# Editing a nanobody against a helix-turn-helix protein

Target, a Stormageddonvirus helix-turn-helix DNA binding domain protein (possibly one domain of it): MTTTTEPKKPPRFATGALVAHNLRRLRTETGMSQKDFSDLCHASGLAWSPARMSNAETNAVPVNAIHELVALRDLLSKLLDRHVSLDEFFEPVPDGEPDLA

Starting nanobody: QVQLQESGGGLVQAGGSLRLSCAASERNSRIVLYGWFRQGPGKEREFAAAIKWYTGKTYYADSVKGRFTISRDNDKNTVYLQMNSLKPDDTAVYYCAAGGVEGLKRYDTESNYDYWGQGTQVTVSS

The predicted pose of the binder on its target:
């Protein structure tokens, strides 16, 4: 039943790629490098190396565990001086924005 | 352990300026907040200014707002307090303090800072 006619343009990002892109956006908003941010994640109970952080932000190793997203959200909320909703990880990427991965 | 060393205190005439420095012995990624507190003669130690290290966002007590500026230098791992238009009431021992993520909730509260310097005396004469 699937047609061979492709949509003009597939969505830029699937869900995993949206999480990766928005995680990078939010971390960058904190002003912290991946290394400094991953070190701080350890204090929040998320034992991520800088490499794991990089792989999350490029979607090479997706963030797909709910407890990881919650830990990241809670840390980001403290750092950004505002409430960060889990929904922010799934915000659409505008067509004009570069792929940060 | 991070050690904090204040410098730049001294005697200055009213209306004058001083710049305090707070050098941290090392960069610790878990320290995200620096503050300046001061204790005048016969007074309780009180909040003066704070800066979130990574974003550079700053906060001031009403008594110093507009006259004091807190800033940072990443390369030197140092926090500054530029004090302008000094008044005799600004006479105090000034303390640098540093805190982790939990301190971000209440940047104006001493108990949220984990590391403290020894203090530097600022005296403002008439």

The target site includes a hydrophobic patch (Leu40, Ala43, Leu75, Leu79), an acidic helix face (Asp36, Asp39), a stretch from Glu29 to Met32, and the charged Lys78 and Asp81. All three binder loops, CDR1 to CDR3, reach it. Numbering is sequential along each chain and follows no antibody convention.

All structures and binding outcomes here come from computation, not experiment. Each trial edits the parent sequence, the best binder so far, and only predicted improvements carry forward.

## The acidic helix, the hydrophobic patch and their rim

Q: What do Ser29Arg (CDR1) and Val101Phe (CDR3) do to the interaction? The serine touches target Asp36 and hydrogen-bonds to Asp39; the valine rests on target Leu40, Leu75 and Lys78.

A: They are predicted to loosen it. Arginine pairs with target Asp36 but sits near Lys35, which may repel it. Phenylalanine trades target Leu40 for Ala43 and Ser44, and binder Glu102 loses its salt bridge to target Lys78. Either edit could be responsible.

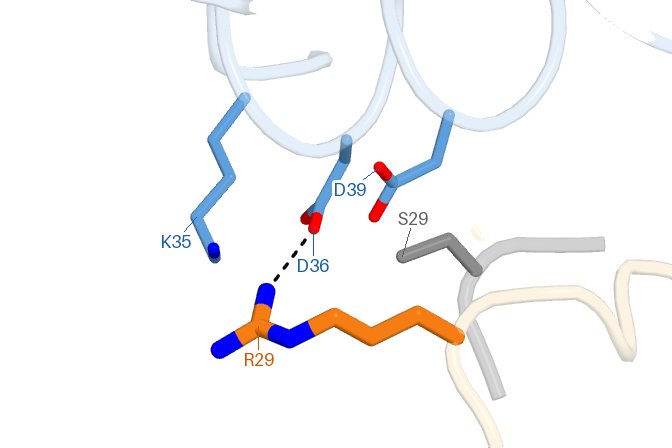
Ser29Arg near target Lys35, Asp36 and Asp39, with the old side chain gray, the new orange and the target blue. Dashes in these pictures mark polar contacts in a single prediction; only those that persist from model to model count as bonds in the text.

Q: How do Arg30Glu (CDR1) and Val101Leu rate? The arginine lies against target Leu40 and Ala43, the valine against Leu40, Leu75 and Lys78.

A: Harmful, the prediction suggests. Glutamate keeps only target Ala43, and leucine loses Lys78. A negative charge may also sit poorly beside the acidic helix.

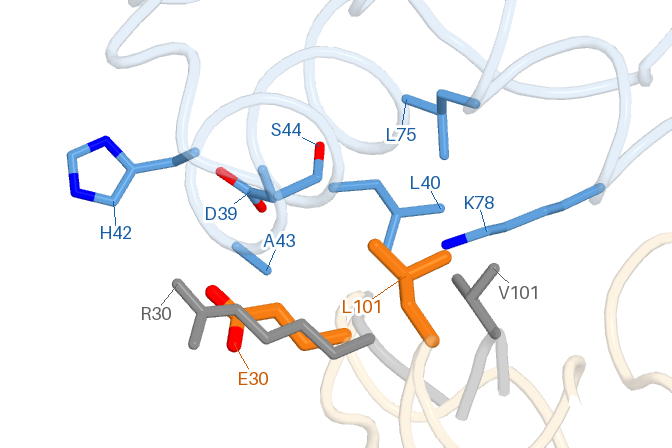
Arg30Glu and Val101Leu with target Leu40, Ala43, Leu75 and Lys78.

Q: Does Thr55Val (CDR2) make a better, worse or equivalent binder? The threonine only grazes target Thr30 and Leu79.

A: Equivalent, as modelled. Valine settles against target Thr30, apparently too small a gain to matter.

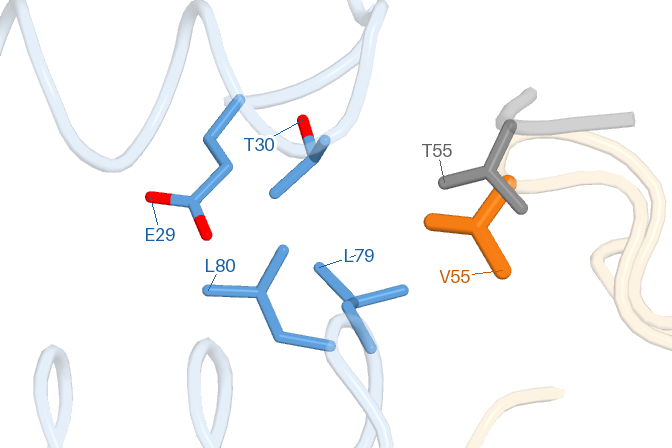
Thr55Val near target Thr30 and Leu79.

Q: What does Arg30Ile do to the interaction? The arginine contacts target Leu40 and Ala43.

A: It is predicted to tighten it, and joins the parent sequence. Isoleucine touches just target Leu40, so the gain may come from a compact, uncharged side chain suiting that hydrophobic surface.

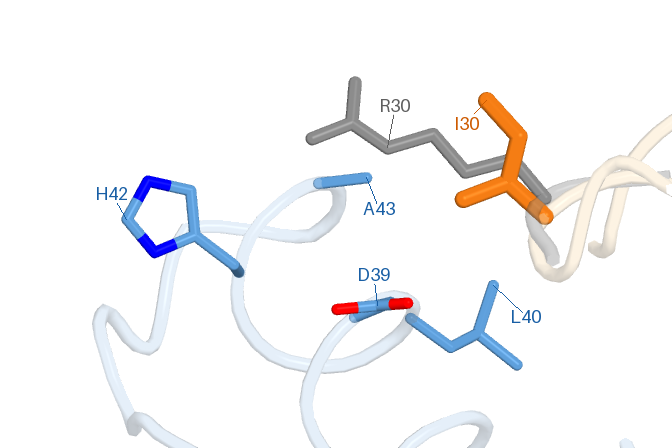
Arg30Ile beside target Asp39, Leu40 and Ala43.

Q: How do Ile30Tyr and Val101Tyr rate? Both old residues touch target Leu40, and the valine also meets Leu75 and Lys78.

A: Harmful, by prediction. Binder Tyr30 meets target Asp39 and Ala43, while binder Tyr101 touches target Ser44 and Leu75 and hydrogen-bonds to Lys78. Neither ring covers Leu40, and binder Glu102 loses its salt bridge; either loss might contribute.

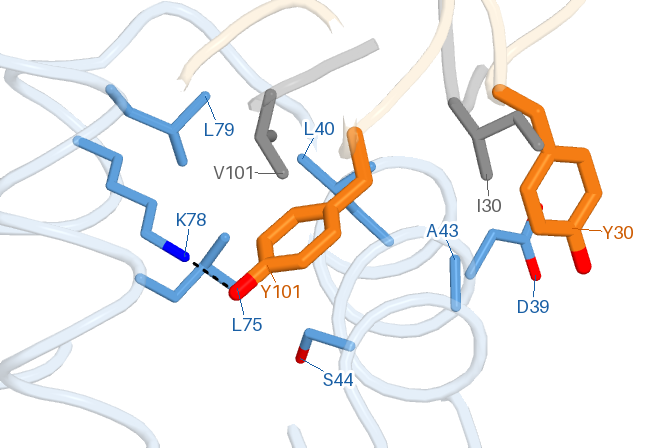
Ile30Tyr and Val101Tyr around target Asp39, Leu40, Ser44 and Lys78.

Q: Is the binder better, worse or equivalent with Val101Trp? The valine spans target Leu40, Leu75 and Lys78.

A: The prediction is equivalent. Tryptophan touches only target Ser44, and binder Lys57 and Glu102 lose their salt bridges. Binder Ile30 and Val32 gain contacts along the target helix, which may compensate.

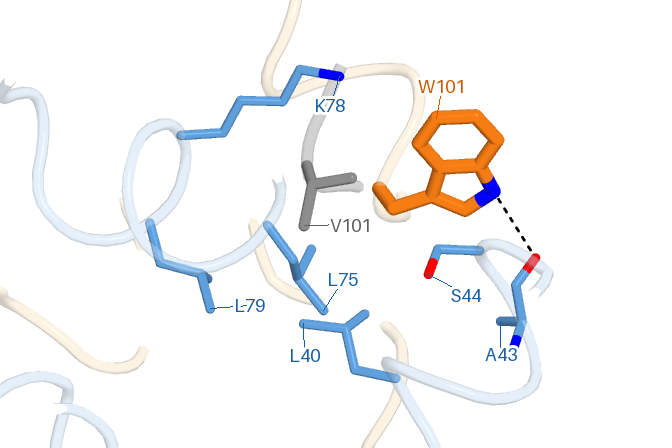
Val101Trp with target Leu40, Ser44, Leu75 and Lys78.

## The loops around the patch

Q: What does Leu33Ala (CDR1) do to the interaction? The leucine has no lasting contact with the target.

A: It loosens the modelled interaction. Alanine makes no steady contact either, and binder Ile30 and Val32 even gain some, so contacts do not explain the result. Leucine may support the loop's shape.

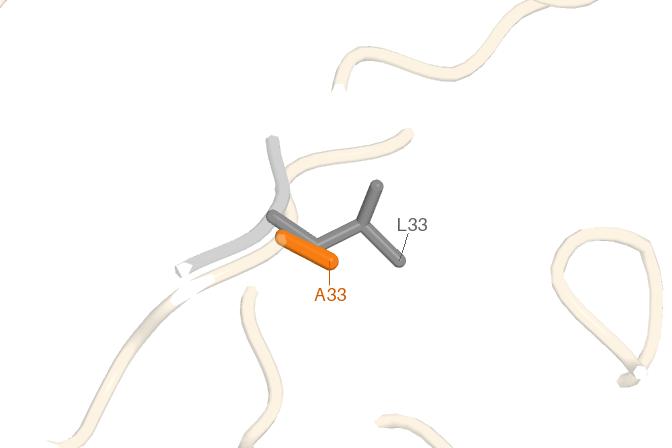
Leu33Ala, with no target residue close enough to draw.

Q: How does Tyr54Pro (CDR2) rate? The tyrosine lies across target Gly31, Met32 and Asp36.

A: It is expected to harm binding. Proline touches target Thr30, Gly31 and Met32 but misses Asp36, and binder Thr55 slips off target Thr30. Shorter reach and a constrained backbone are plausible causes.

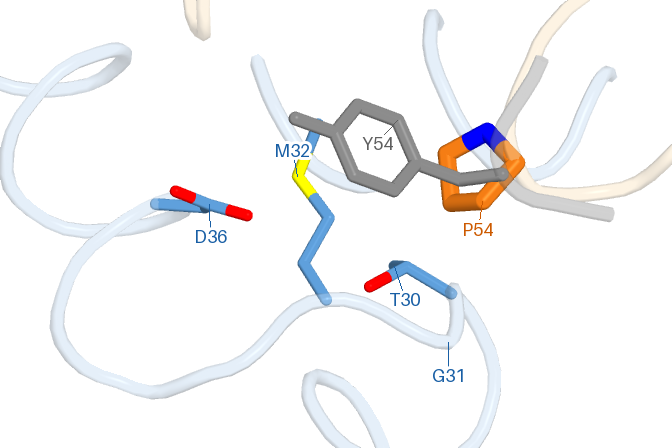
Tyr54Pro beside target Thr30, Gly31, Met32 and Asp36.

Q: Does Lys105Pro (CDR3) give a better, worse or equivalent binder? The lysine makes no steady target contact.

A: A better one, by prediction, and the edit is kept. Proline merely brushes target Asp81. Binder Ile30 gains target Ala43, and binder Val32 takes over from Leu104 against target Leu79. Proline may act indirectly by stiffening CDR3.

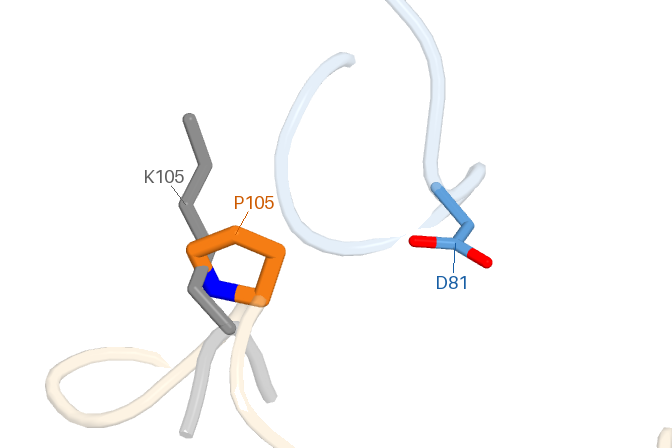
Lys105Pro near target Asp81.

Q: What do Tyr59Leu (CDR2) and Val101Ile do to the interaction? The tyrosine hydrogen-bonds to target Asp81; the valine now touches target Leu40, Leu75, Lys78 and Leu79.

A: Nothing notable; the predicted interaction holds. Isoleucine, branched like valine, keeps the same partners, while leucine makes no steady contact. The hydrogen bond seems dispensable, unless the edits offset each other.

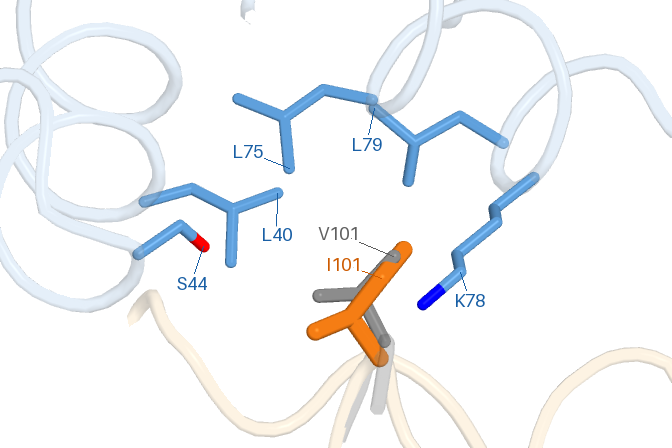
Val101Ile among target Leu40, Leu75, Lys78 and Leu79.

## The acidic helix and the site's edges

Q: How do Ile30Phe and Tyr54Asp rate? The isoleucine touches target Asp39, Leu40 and Ala43, and the tyrosine target Gly31, Met32 and Asp36.

A: Very harmful, in the prediction. No reliable bound arrangement emerges, so the new contacts are unknown. Repulsion between the new aspartate and target Asp36 is one possibility.

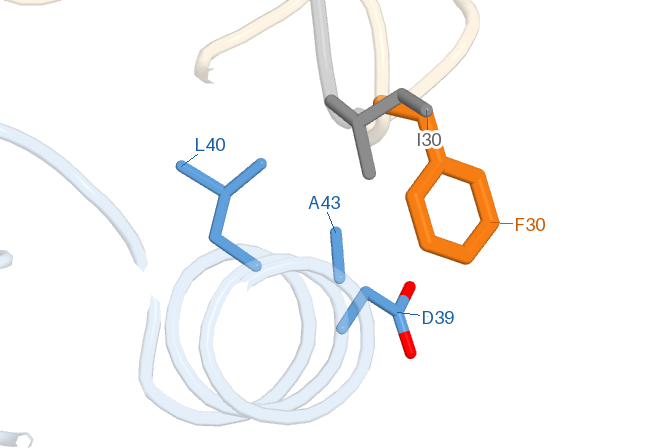
Ile30Phe with target Asp39, Leu40 and Ala43.

Q: Is the binder better, worse or equivalent with Thr55Asn and Leu104Ile (CDR3)? The threonine rests on target Thr30, the leucine on target Lys78.

A: Equivalent, as computed. Asparagine only skims target Glu29 and Thr30, while isoleucine keeps Lys78 and adds Leu79. A small loss and a small gain may cancel.

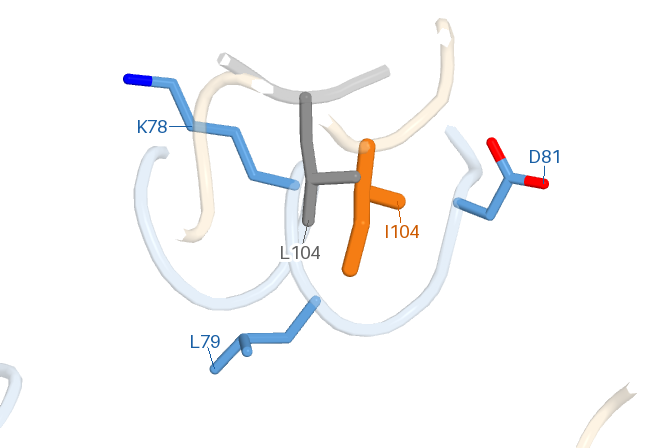
Leu104Ile near target Lys78, Leu79 and Asp81.

Q: What does Ser29Asp do to the interaction? The serine sits against target Asp36 and hydrogen-bonds to Asp39.

A: It is predicted to loosen it greatly, and the binder cannot be placed with confidence. Swapping a hydrogen-bond donor for a negative charge probably repels both target aspartates.

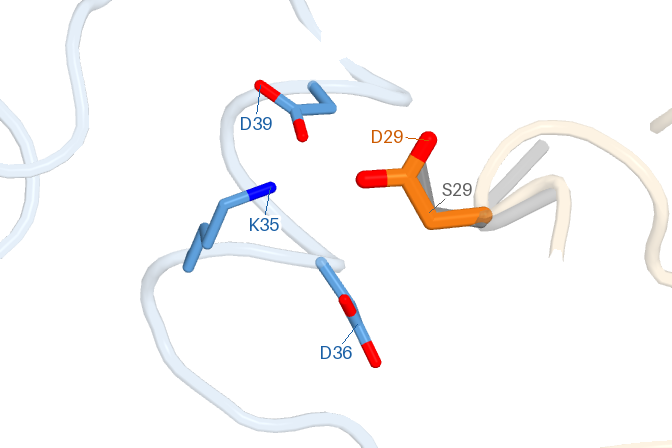
Ser29Asp beside target Lys35, Asp36 and Asp39.

Q: How does Ile30Phe rate alone? The isoleucine covers target Asp39, Leu40 and Ala43.

A: Harmful, as modelled, though less so than with Tyr54Asp. Phenylalanine keeps those partners, but binder Val101 loses target Leu40 and binder Lys52 loses a hydrogen bond to the target Leu79 backbone. The ring may nudge the other loops aside.

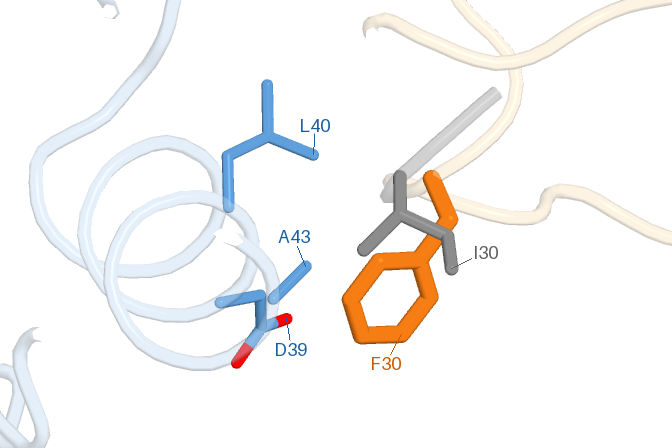
Ile30Phe against target Asp39, Leu40 and Ala43.

## The CDR2 contacts and the neighbouring patch

Q: Do Lys57Ser (CDR2) and Asn112Gln (CDR3) give a better, worse or equivalent binder? The lysine forms a salt bridge with target Asp81; the asparagine has no steady target contact.

A: A better binder is predicted, and both edits carry forward. Serine hydrogen-bonds to target Asp81, glutamine gains no partner, and some contacts elsewhere lapse. A short donor may cost less to immobilize than lysine, but neither edit is tested alone.

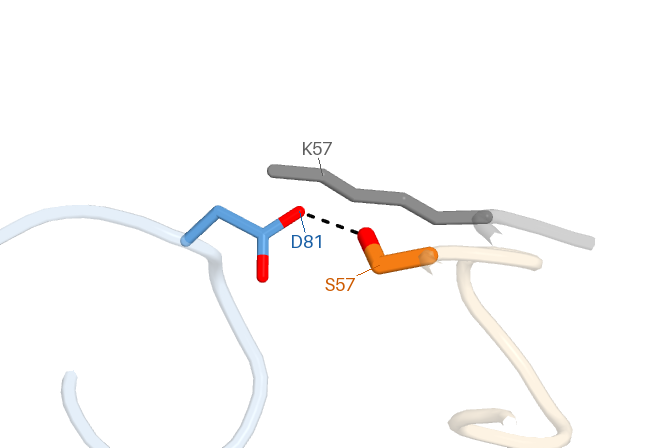
Lys57Ser beside target Asp81.

Q: What does Val101Leu alone do to the interaction? The valine meets target Leu40, Leu75 and Lys78.

A: It loosens the computed interaction. Leucine again keeps target Leu40 and Leu75 but misses Lys78, and binder Val32 loses target Leu79. Branching farther from the backbone than valine or isoleucine, it may fit less snugly.

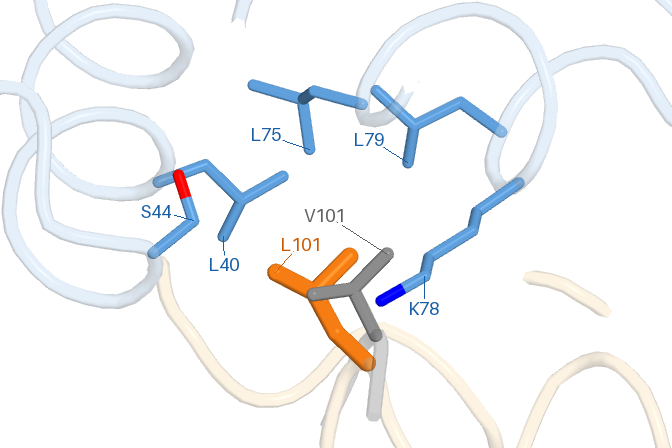
Val101Leu among target Leu40, Leu75, Lys78 and Leu79.

Q: How do Tyr54Phe and Ser57Gly rate? The tyrosine touches target Met32 and Asp36; the serine hydrogen-bonds to target Asp81.

A: They are predicted to be very harmful. Phenylalanine keeps only target Met32, and glycine hardly reaches Asp81. Each edit removes a hydroxyl from a residue facing an aspartate, and glycine may also slacken the loop; their shares are unknown.

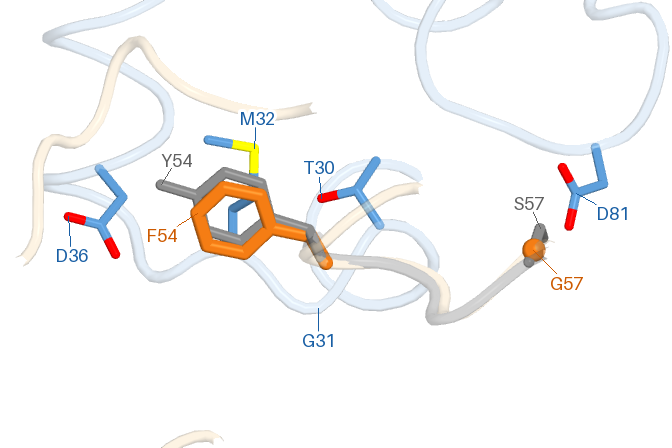
Tyr54Phe and Ser57Gly with target Met32, Asp36 and Asp81.

Q: What do Thr55Phe and Tyr59Phe do to the interaction? The threonine touches target Thr30; the tyrosine hydrogen-bonds to target Asp81.

A: They tighten the predicted interaction, and both are kept. Binder Phe55 spreads over target Glu29, Thr30, Leu80 and Asp81, with a backbone-to-backbone hydrogen bond to Thr30. Binder Phe59 only grazes target Asp81. The broader packing plausibly helps, though neither edit is isolated.

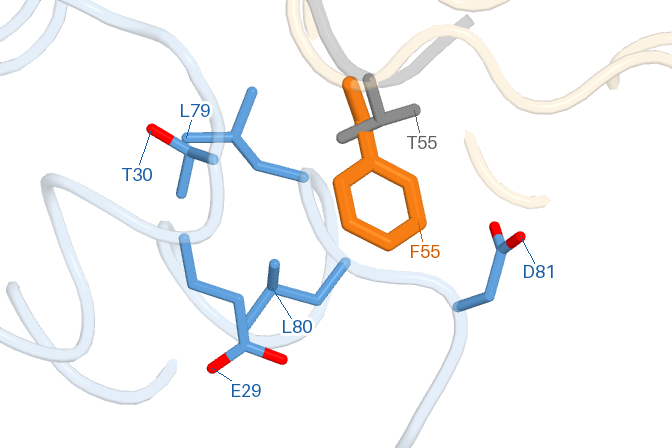
Thr55Phe with target Glu29, Thr30, Leu80 and Asp81.

## The whole interface

The best design carries Arg30Ile, Thr55Phe, Lys57Ser, Tyr59Phe, Lys105Pro and Asn112Gln. It is predicted to bind far better than the start, with a confidently modelled interface.

Final nanobody: QVQLQESGGGLVQAGGSLRLSCAASERNSIIVLYGWFRQGPGKEREFAAAIKWYFGSTFYADSVKGRFTISRDNDKNTVYLQMNSLKPDDTAVYYCAAGGVEGLPRYDTESQYDYWGQGTQVTVSS

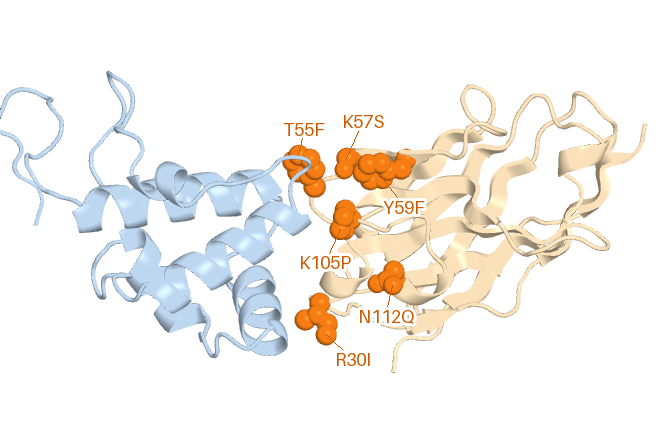
The final complex, target pale blue and binder pale orange, with side chains that differ from the start as orange spheres.

On the target's hydrophobic patch, the predictions favor compact aliphatic binder residues: Ile30, Val32, and valine or isoleucine at 101. Phenylalanine at 30 and leucine at 101 fare worse, although tryptophan at 101 is tolerated with rearranged contacts.

Facing the target's aspartates, they favor hydroxyl groups and suitably placed positive charges. Binder Ser29 bonds to target Asp39, binder Tyr54 and Arg27 meet target Asp36, and binder Ser57 and Lys52 hold target Asp81. They also favor binder Pro105 and, together with Phe59, a ring at binder position 55 that bridges target Thr30 and Leu80.

The predictions argue against acidic residues facing the acidic helix, most clearly at binder position 29, and against trimming binder Leu33 to alanine or replacing binder Tyr54.